# Fitting a helical minibinder to CheW

The surface this binder covers on CheW, a protein from Spirochaetales, is a patch of largely hydrophobic strands, bordered by a short helix, polar loops and the N-terminal segment. The binder has 66 residues and meets it mainly with helices 2 and 3. All structures and binding effects here are computed rather than measured, and they may be mistaken.

Target sequence: MEEKALTDELYFTFKLGTGKYAVEVTQVKEVLNFESVTKVPKALPYMKGVMNIRGSVVTVIDLRILFGFEASGDLADTDIIVTEINRGAEQPITVGLIADEVDVVTKLERVHSDSVTFGSMPQRTDFIQAVGKLDDAFVLILDLGRILASIEAELSGK

Starting binder: HVVTEEDIEAFDEELERILEEKDEEALEAYLDRFNEAIRRSRGFDRDMAADLQRVFAQRLREYAQR

In silico complex, binder last:
């Protein structure tokens, strides 16, 4: 049996619409207050633009739009979750994610997907890696690698 | 109490010890205090909250890489 790292069950949680979502804590580089982005021509609807973060140009994705939620017009209250997505032997990609509200870092108990078939499931359930439980609520754990691959596929076909 | 740069450093040093010792019980208590510190700081100084989160994330990523 492989020994588990202390961080294996730690997640960074946040809200999109009425639901709770999470990413693995090791994928998070930082959280920024939303300021502004430079729009990119012919971008996909959920691609808000790019930002300069510590000298690097980072693409910013609006998860609310990606999952089919209404995005409020008041971006001053949103956060950007800066993530680093590993792609095996390739160089990691940094992507900024807009979410409604950043929450807590916590352990999540993963549950069997068979037990989670109700409630407000988002569009694009193929982007959900697993389901966790926090108190009495379910938390949808994102598959950032699959999200990135989907975005890259759409940009290549356009 | 406003989170200071000294507080951030103390949070980081404690996290490093917890991770090195693999102390799961200490980690749970640490996260409670960390999450509270973040919540308080965001209500008062969002830049300091962002700094605390960044330092935390950097430590965890370094630990995961060994």
């Amino acid at each position: 049996m492989e020994e588990k790292a202390l961080t294996d069950e730690l997640y960074f949680t946040f809200k999109l619409g009425t639901g709770k979502y999470a990413v693995e804590v090791t994928q998070v580089k930082e959280v920024l207050n939303f300021e502004s982005v430079t729009k990119v021509p012919k971008a996909l609807p959920y691609m808000k633009g790019v930002m300069n973060i510590r000298g690097s140009v980072v693409t910013v994705i609006d998860l609310r739009i990606l999952f089919g939620f209404e995005a409020s017009g008041d971006l001053a209250d949103t956060d950007i979750i800066v993530t680093e997505i590993n792609r095996g032997a390739e160089q990691p990609i940094t992507v900024g994610l807009i979410a409604d509200e950043v929450d807590v870092v916590t352990k999540l108990e993963r549950v069997h997907s068979d037990s989670v078939t109700f409630g407000s499931m988002p569009q694009r359930t193929d982007f959900i890696q697993a389901v966790g439980k926090l108190d009495d609520a379910f938390v949808l754990i994102l598959d950032l690698g699959r999200i990135l691959a989907s975005i890259e596929a759409e940009l290549s076909g356009k | 109490h406003v989170v200071t740069e000294e507080d951030i450093e103390a949070f980081d040093e404690e996290l490093e010890r917890i991770l090195e010792e693999k102390d799961e019980e200490a980690l749970e208590a640490y996260l409670d205090r960390f999450n509270e510190a973040i919540r308080r700081s965001r209500g008062f100084d969002r830049d300091m909250a962002a700094d605390l989160q960044r330092v935390f994330a950097q430590r965890l990523r370094e630990y995961a890489q060994r």

Each candidate is made from the best design so far, called the reference, and compared with it. Edits always name binder residues.

## The N-terminal rim and the central strands

The first candidate is K22L, in a binder loop where the lysine forms a salt bridge with target E3. Provided K22L is present, the binder's hold on the target is predicted to stay about the same. Leucine gives up the bridge and only grazes target L6, suggesting that this peripheral charge pair is worth little. The reference stands.

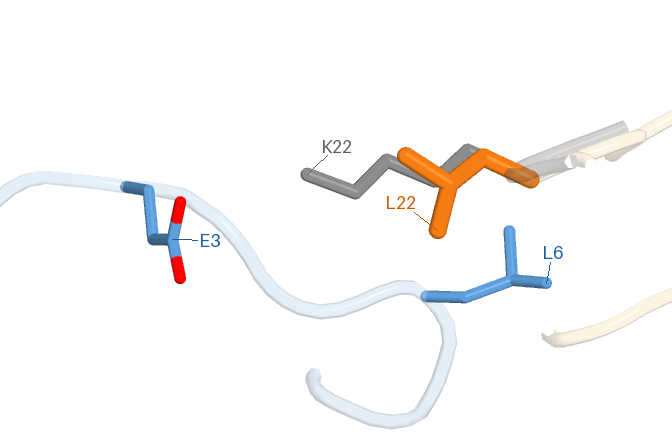
K22L near target E3 and L6, with the old side chain gray, the new one orange and target residues blue. Only one of the repeated predictions is pictured each time, with dashes for its possible hydrogen bonds; the discussion ignores those that don't recur across predictions.

Q53R changes a helix 3 glutamine that rests on target F12 and V31. Set against the reference, it comes out better in predicted binding. Arginine lies against target V31 and V102, while binder F56 picks up F12. No new salt bridge appears, so the gain plausibly comes from the long side chain covering hydrophobic surface. Q53R is carried forward.

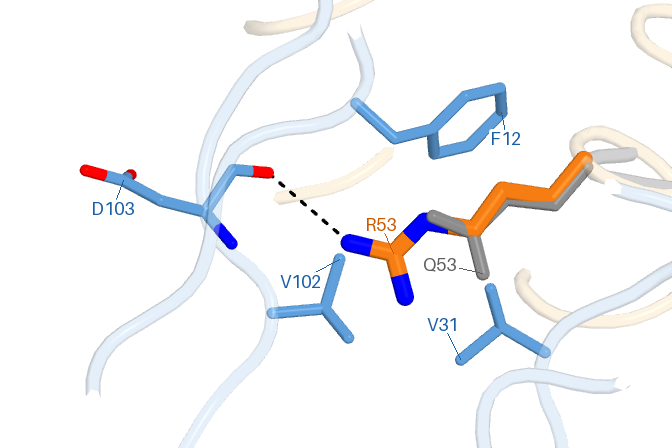
Q53R with target F12, V31, V102 and D103.

## Helices 2 and 3 along the target

Next comes F34I+F56Y+L60Y+R61F. Binder F34 touches target V105, F56 touches F12 and V105, L60 touches T7 and V25, and R61 lies along T26 and K29 while pairing with E84. Predicted binding deteriorates sharply, and the candidate is dropped. No reliable bound arrangement emerges. Crowding and the loss of a salt bridge are both possible causes, but the edits cannot be separated.

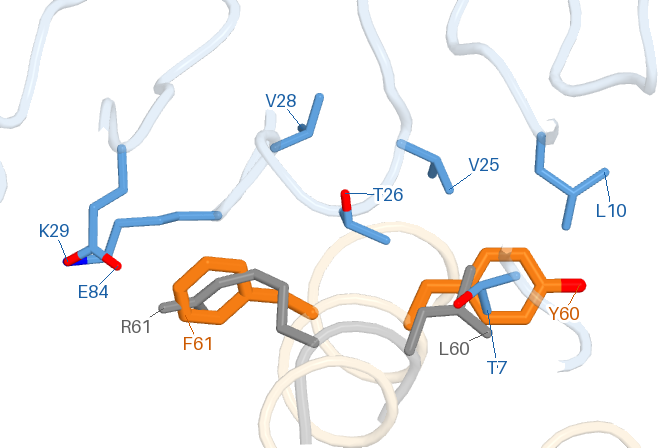
L60Y and R61F with target T7, V25, T26, K29 and E84.

F34W enlarges the helix 2 ring that sits on target V105. The computed verdict is greatly reduced binding. Tryptophan keeps no stable target contact, binder F56 loses target F12, and the contacts around target T7 rearrange. The site seems to fit phenylalanine closely, so a bigger ring may unsettle neighboring packing. F34 stays.

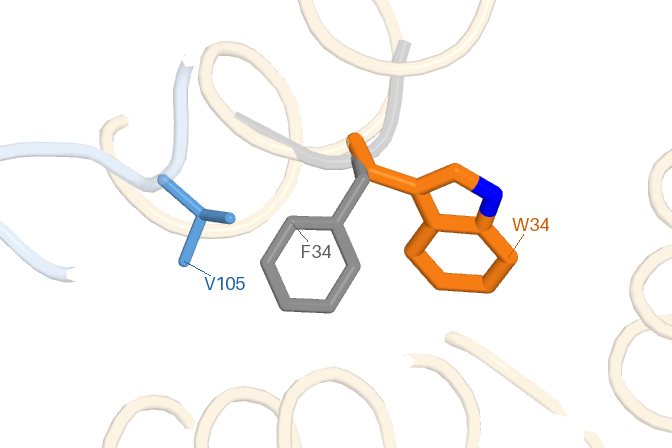
F34W beside target V105.

In K22P+E24L+L31F+R42T, the outgoing K22 pairs with target E3, E24 touches L6, L31 touches V105, and R42 bonds to D79 and the V102 backbone. With these edits present, the hold is expected to loosen greatly. The binder has no dependable placement, and the reference is kept. Extra bulk at 31 or lost polar bonds at 42 could contribute, though neither is tested alone.

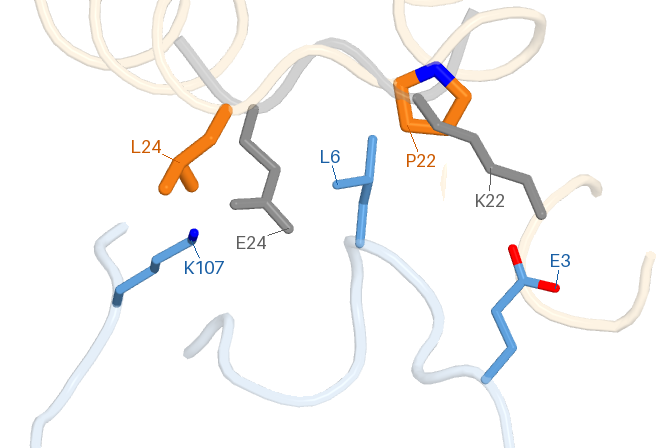
E24L and K22P near target E3, L6 and K107, with the variant laid onto the earlier design's pose.

E24L+F34R+A50V+A57S again alters the contacts with target L6 and V105, along with two helix 3 alanines: A50 brushes target V31, and A57 brushes V28 and K29. Relative to the reference, predicted binding is far worse. How this candidate would dock is uncertain, and it is discarded. A charge in place of the F34 ring is a reasonable suspect, but any of the edits may matter.

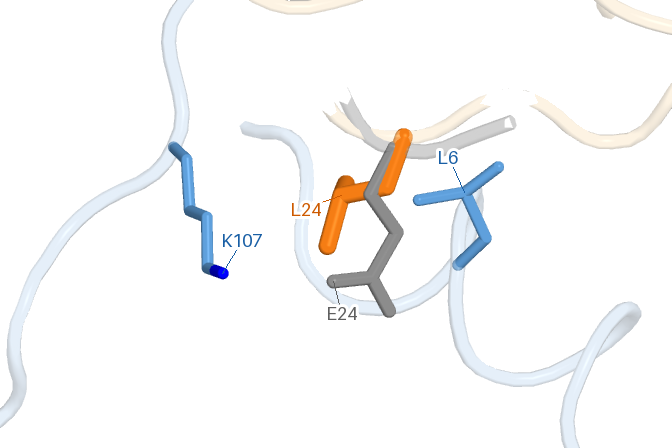
E24L near target L6 and K107.

E24A+N35E+A57G+L60A changes the binder residues at target L6, at V28 and K29, and at T7 and V25. It also replaces N35, which rests on target V104 and hydrogen-bonds to the V105 backbone. Modelled binding falls steeply, leaving the reference in place. No convincing complex forms. Smaller side chains offer less packing, glycine destabilizes helices and glutamate lacks an amide donor, so several explanations remain open.

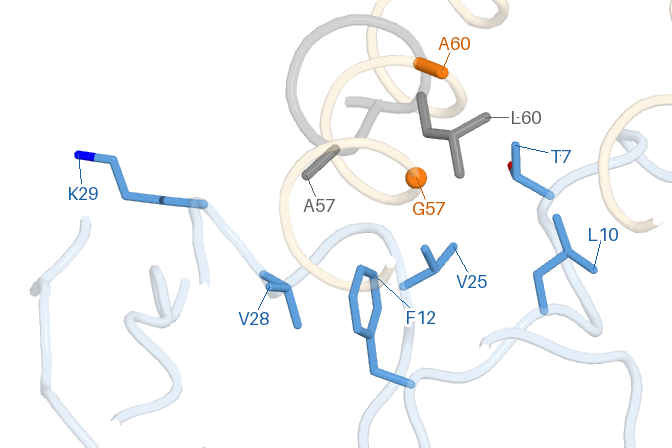
L60A and A57G near target T7, F12, V25, V28 and K29, with the variant overlaid on the earlier design's pose.

## The patch around target V31 and V105

R53M replaces the arginine lying on target V31 and V102. The predicted verdict is essentially unchanged binding. Methionine keeps both contacts and adds target F12, which binder A57 now also touches. Since a neutral side chain does as well, a long, flexible chain probably matters more here than charge. The reference keeps R53.

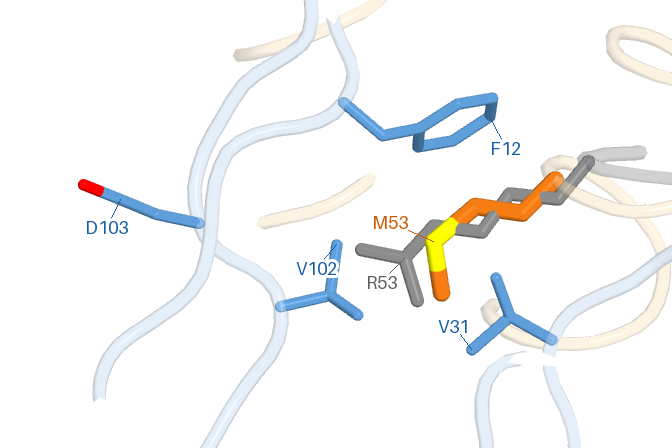
R53M with target F12, V31, V102 and D103.

N35V edits only the asparagine that touches target V104 and bonds to the V105 backbone. With valine there, the hold is predicted to weaken drastically. No trustworthy pose remains, and N35 is retained. The likely lesson is that an exposed strand backbone needs a hydrogen-bonding partner, which a valine side chain cannot be. Valine's branching also suits a helix poorly.

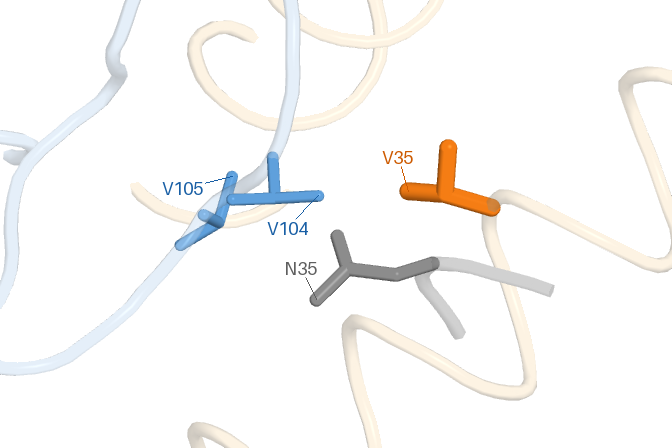
N35V by target V104 and V105, with the variant placed on the earlier design's pose.

A57F puts a ring where alanine only skims target V28 and K29. Compared with the reference, predicted binding is better. Phenylalanine reaches target F12, V25, V28, K29 and V105, and binder R61 gains a hydrogen bond to the V28 backbone. Binder R42 and R53 let go of target V102, and F56 of F12. Filling a hydrophobic hollow apparently outweighs those losses, and A57F joins the reference.

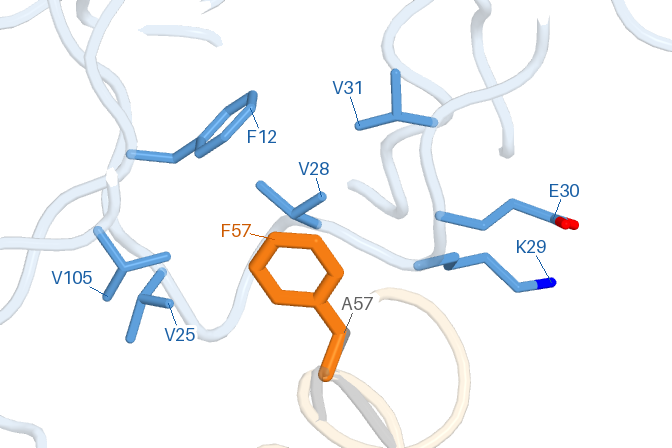
A57F among target F12, V25, V28, K29 and V105.

## Helix 3 between target N33 and T7

I38V+F44A+A50N+Q65A changes A50, which lightly touches target V31, and three residues with no lasting target contact. Predicted binding improves. Binder N50 hydrogen-bonds to target N33, while the other three positions still make no stable contact. That bond is an attractive explanation, but effects on the binder's own fold cannot be excluded. All four edits are carried forward.

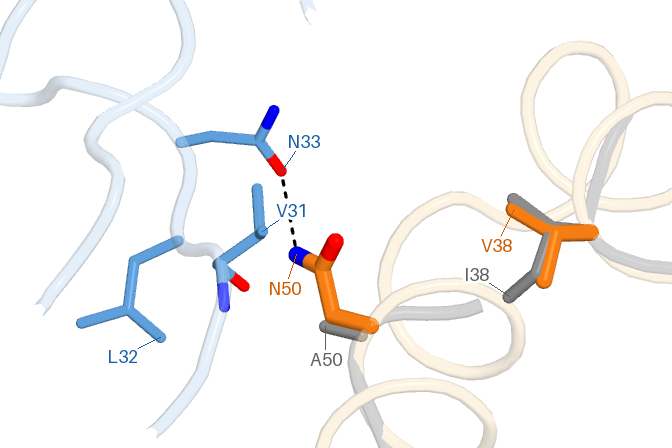
A50N and I38V with target V31, L32 and N33.

R54N shortens a binder arginine that lies against target E30. The modelled verdict is comparable binding. Asparagine keeps E30 and bonds to the target V31 backbone. Binder D47 gains a bond to target N33 and R46 a bridge to D79, while F57 loses K29. Gains and losses may cancel, a reminder that more hydrogen bonds need not help. The reference is unchanged.

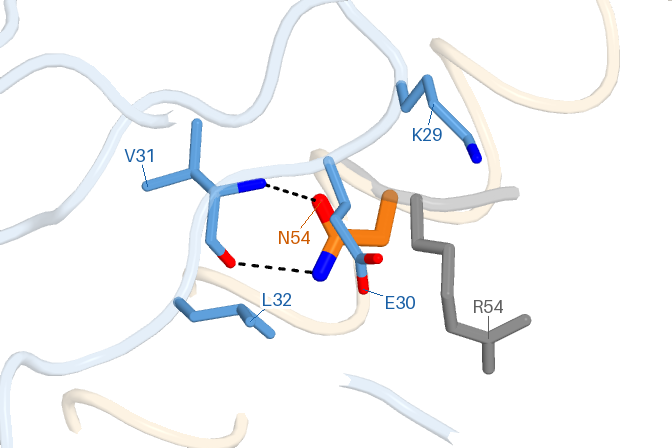
R54N with target K29, E30, V31 and L32.

L60D places an acid where leucine packs against target T7 and V25. Provided aspartate is there, the hold is expected to loosen. It still touches both residues and hydrogen-bonds to T7, but binder R61 no longer packs against target T26, nor Y63 against T7. Despite added contacts elsewhere, stripping water from a charge beside a valine probably costs too much. L60 stays.

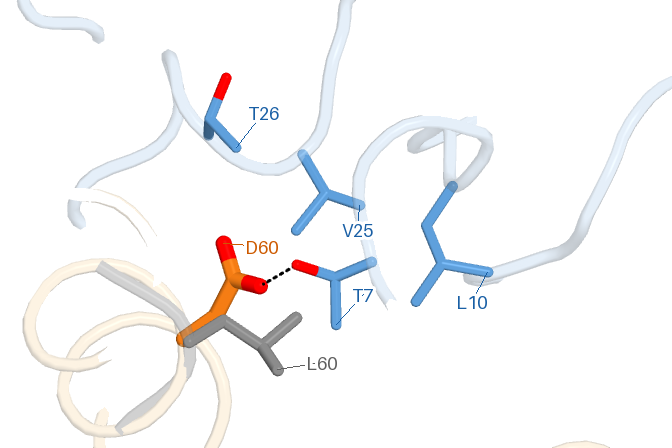
L60D with target T7, L10, V25 and T26.

F57P replaces the ring spanning target F12, V25, V28, K29 and V105. Measured against the reference's prediction, computed binding is far worse. Proline keeps F12, V28 and K29 but misses both valines at 25 and 105, and binder F34 also loses target V105. New contacts form near target V31, yet proline probably underfills the hollow and distorts helix 3. F57 is kept.

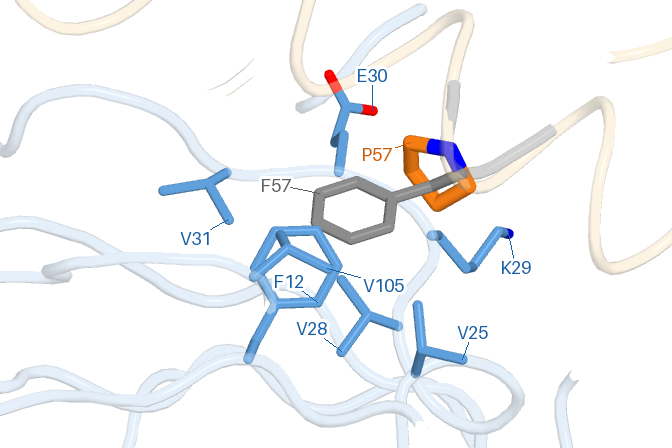
F57P among target F12, V25, V28, K29 and V105.

E24R+N50F+R54H+Y63I changes the binder residues that meet target L6, N33, E30 and T7, respectively. Predicted binding declines heavily, and the candidate is set aside. Binder R24 adds a salt bridge to target E9, and F50 trades the N33 bond for packing on V31 and L32. H54 only grazes the target, I63 loses contact, and binder F34 leaves target V105. The losses seem to dominate, though no single edit can be blamed.

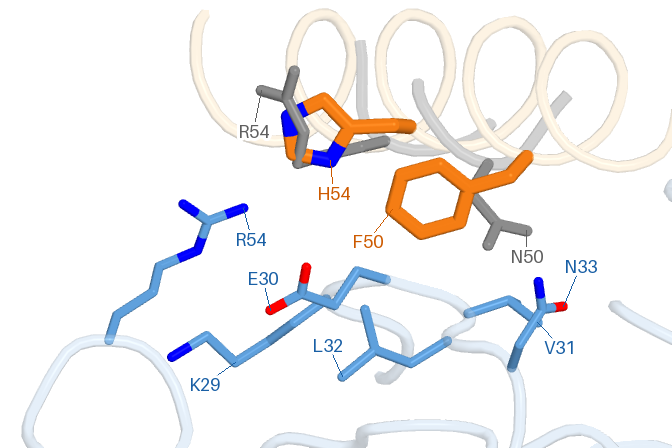
N50F and R54H with target E30, V31, L32 and N33.

R46K swaps one basic residue for another, where arginine rests on target N33 and pairs with D77. The predicted verdict is little change in binding. Lysine preserves both interactions, so a positive charge on a long chain appears sufficient. The reference keeps R46.

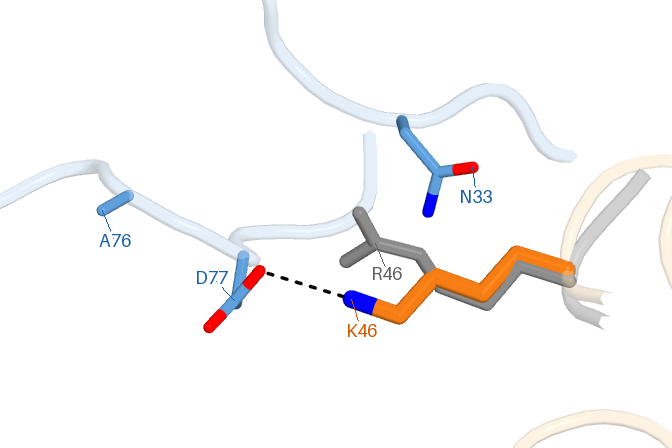
R46K with target N33, A76 and D77.

## What CheW asks of a binder

The best design overall carries I38V+F44A+A50N+Q53R+A57F+Q65A. Its predicted binding is far better than the start's, and its interface is modelled with confidence.

Final binder: HVVTEEDIEAFDEELERILEEKDEEALEAYLDRFNEAVRRSRGADRDMANDLRRVFFQRLREYAAR

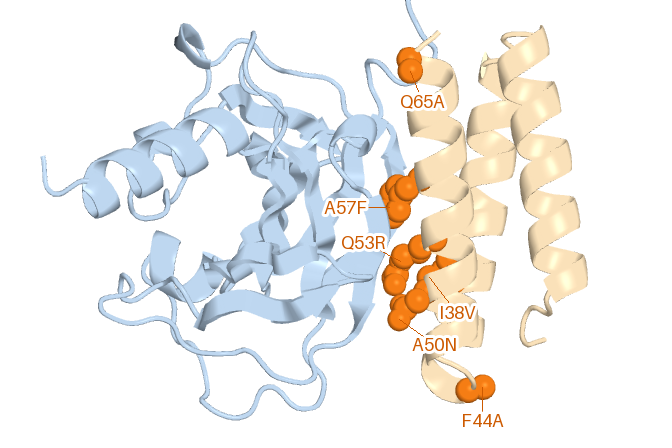
The final complex, with the target pale blue, the binder pale orange and side chains that differ from the start as orange spheres.

The predictions favor a closely fitted hydrophobic center. Binder position 57 does best with phenylalanine, filling the hollow among target F12, V25, V28 and V105. Position 34 prefers its phenylalanine against target V105, and position 60 a nonpolar leucine against T7 and V25. Position 53 takes a long side chain, arginine or methionine, over target V31. Binder L31, F56, R61 and Y63 also line the interface, but they are only ever edited in combination.

Among polar contacts, the clearest preference is for binder N35, bonded to the target V105 backbone. Arginine or lysine serves at 46 beside target D77, and N50 facing target N33 is supported only as part of a group. Positions 22 and 54 each tolerate losing their charge.

The predictions argue against tryptophan at 34, valine at 35, proline at 57 and an acid at 60, and against changing several established contacts at once.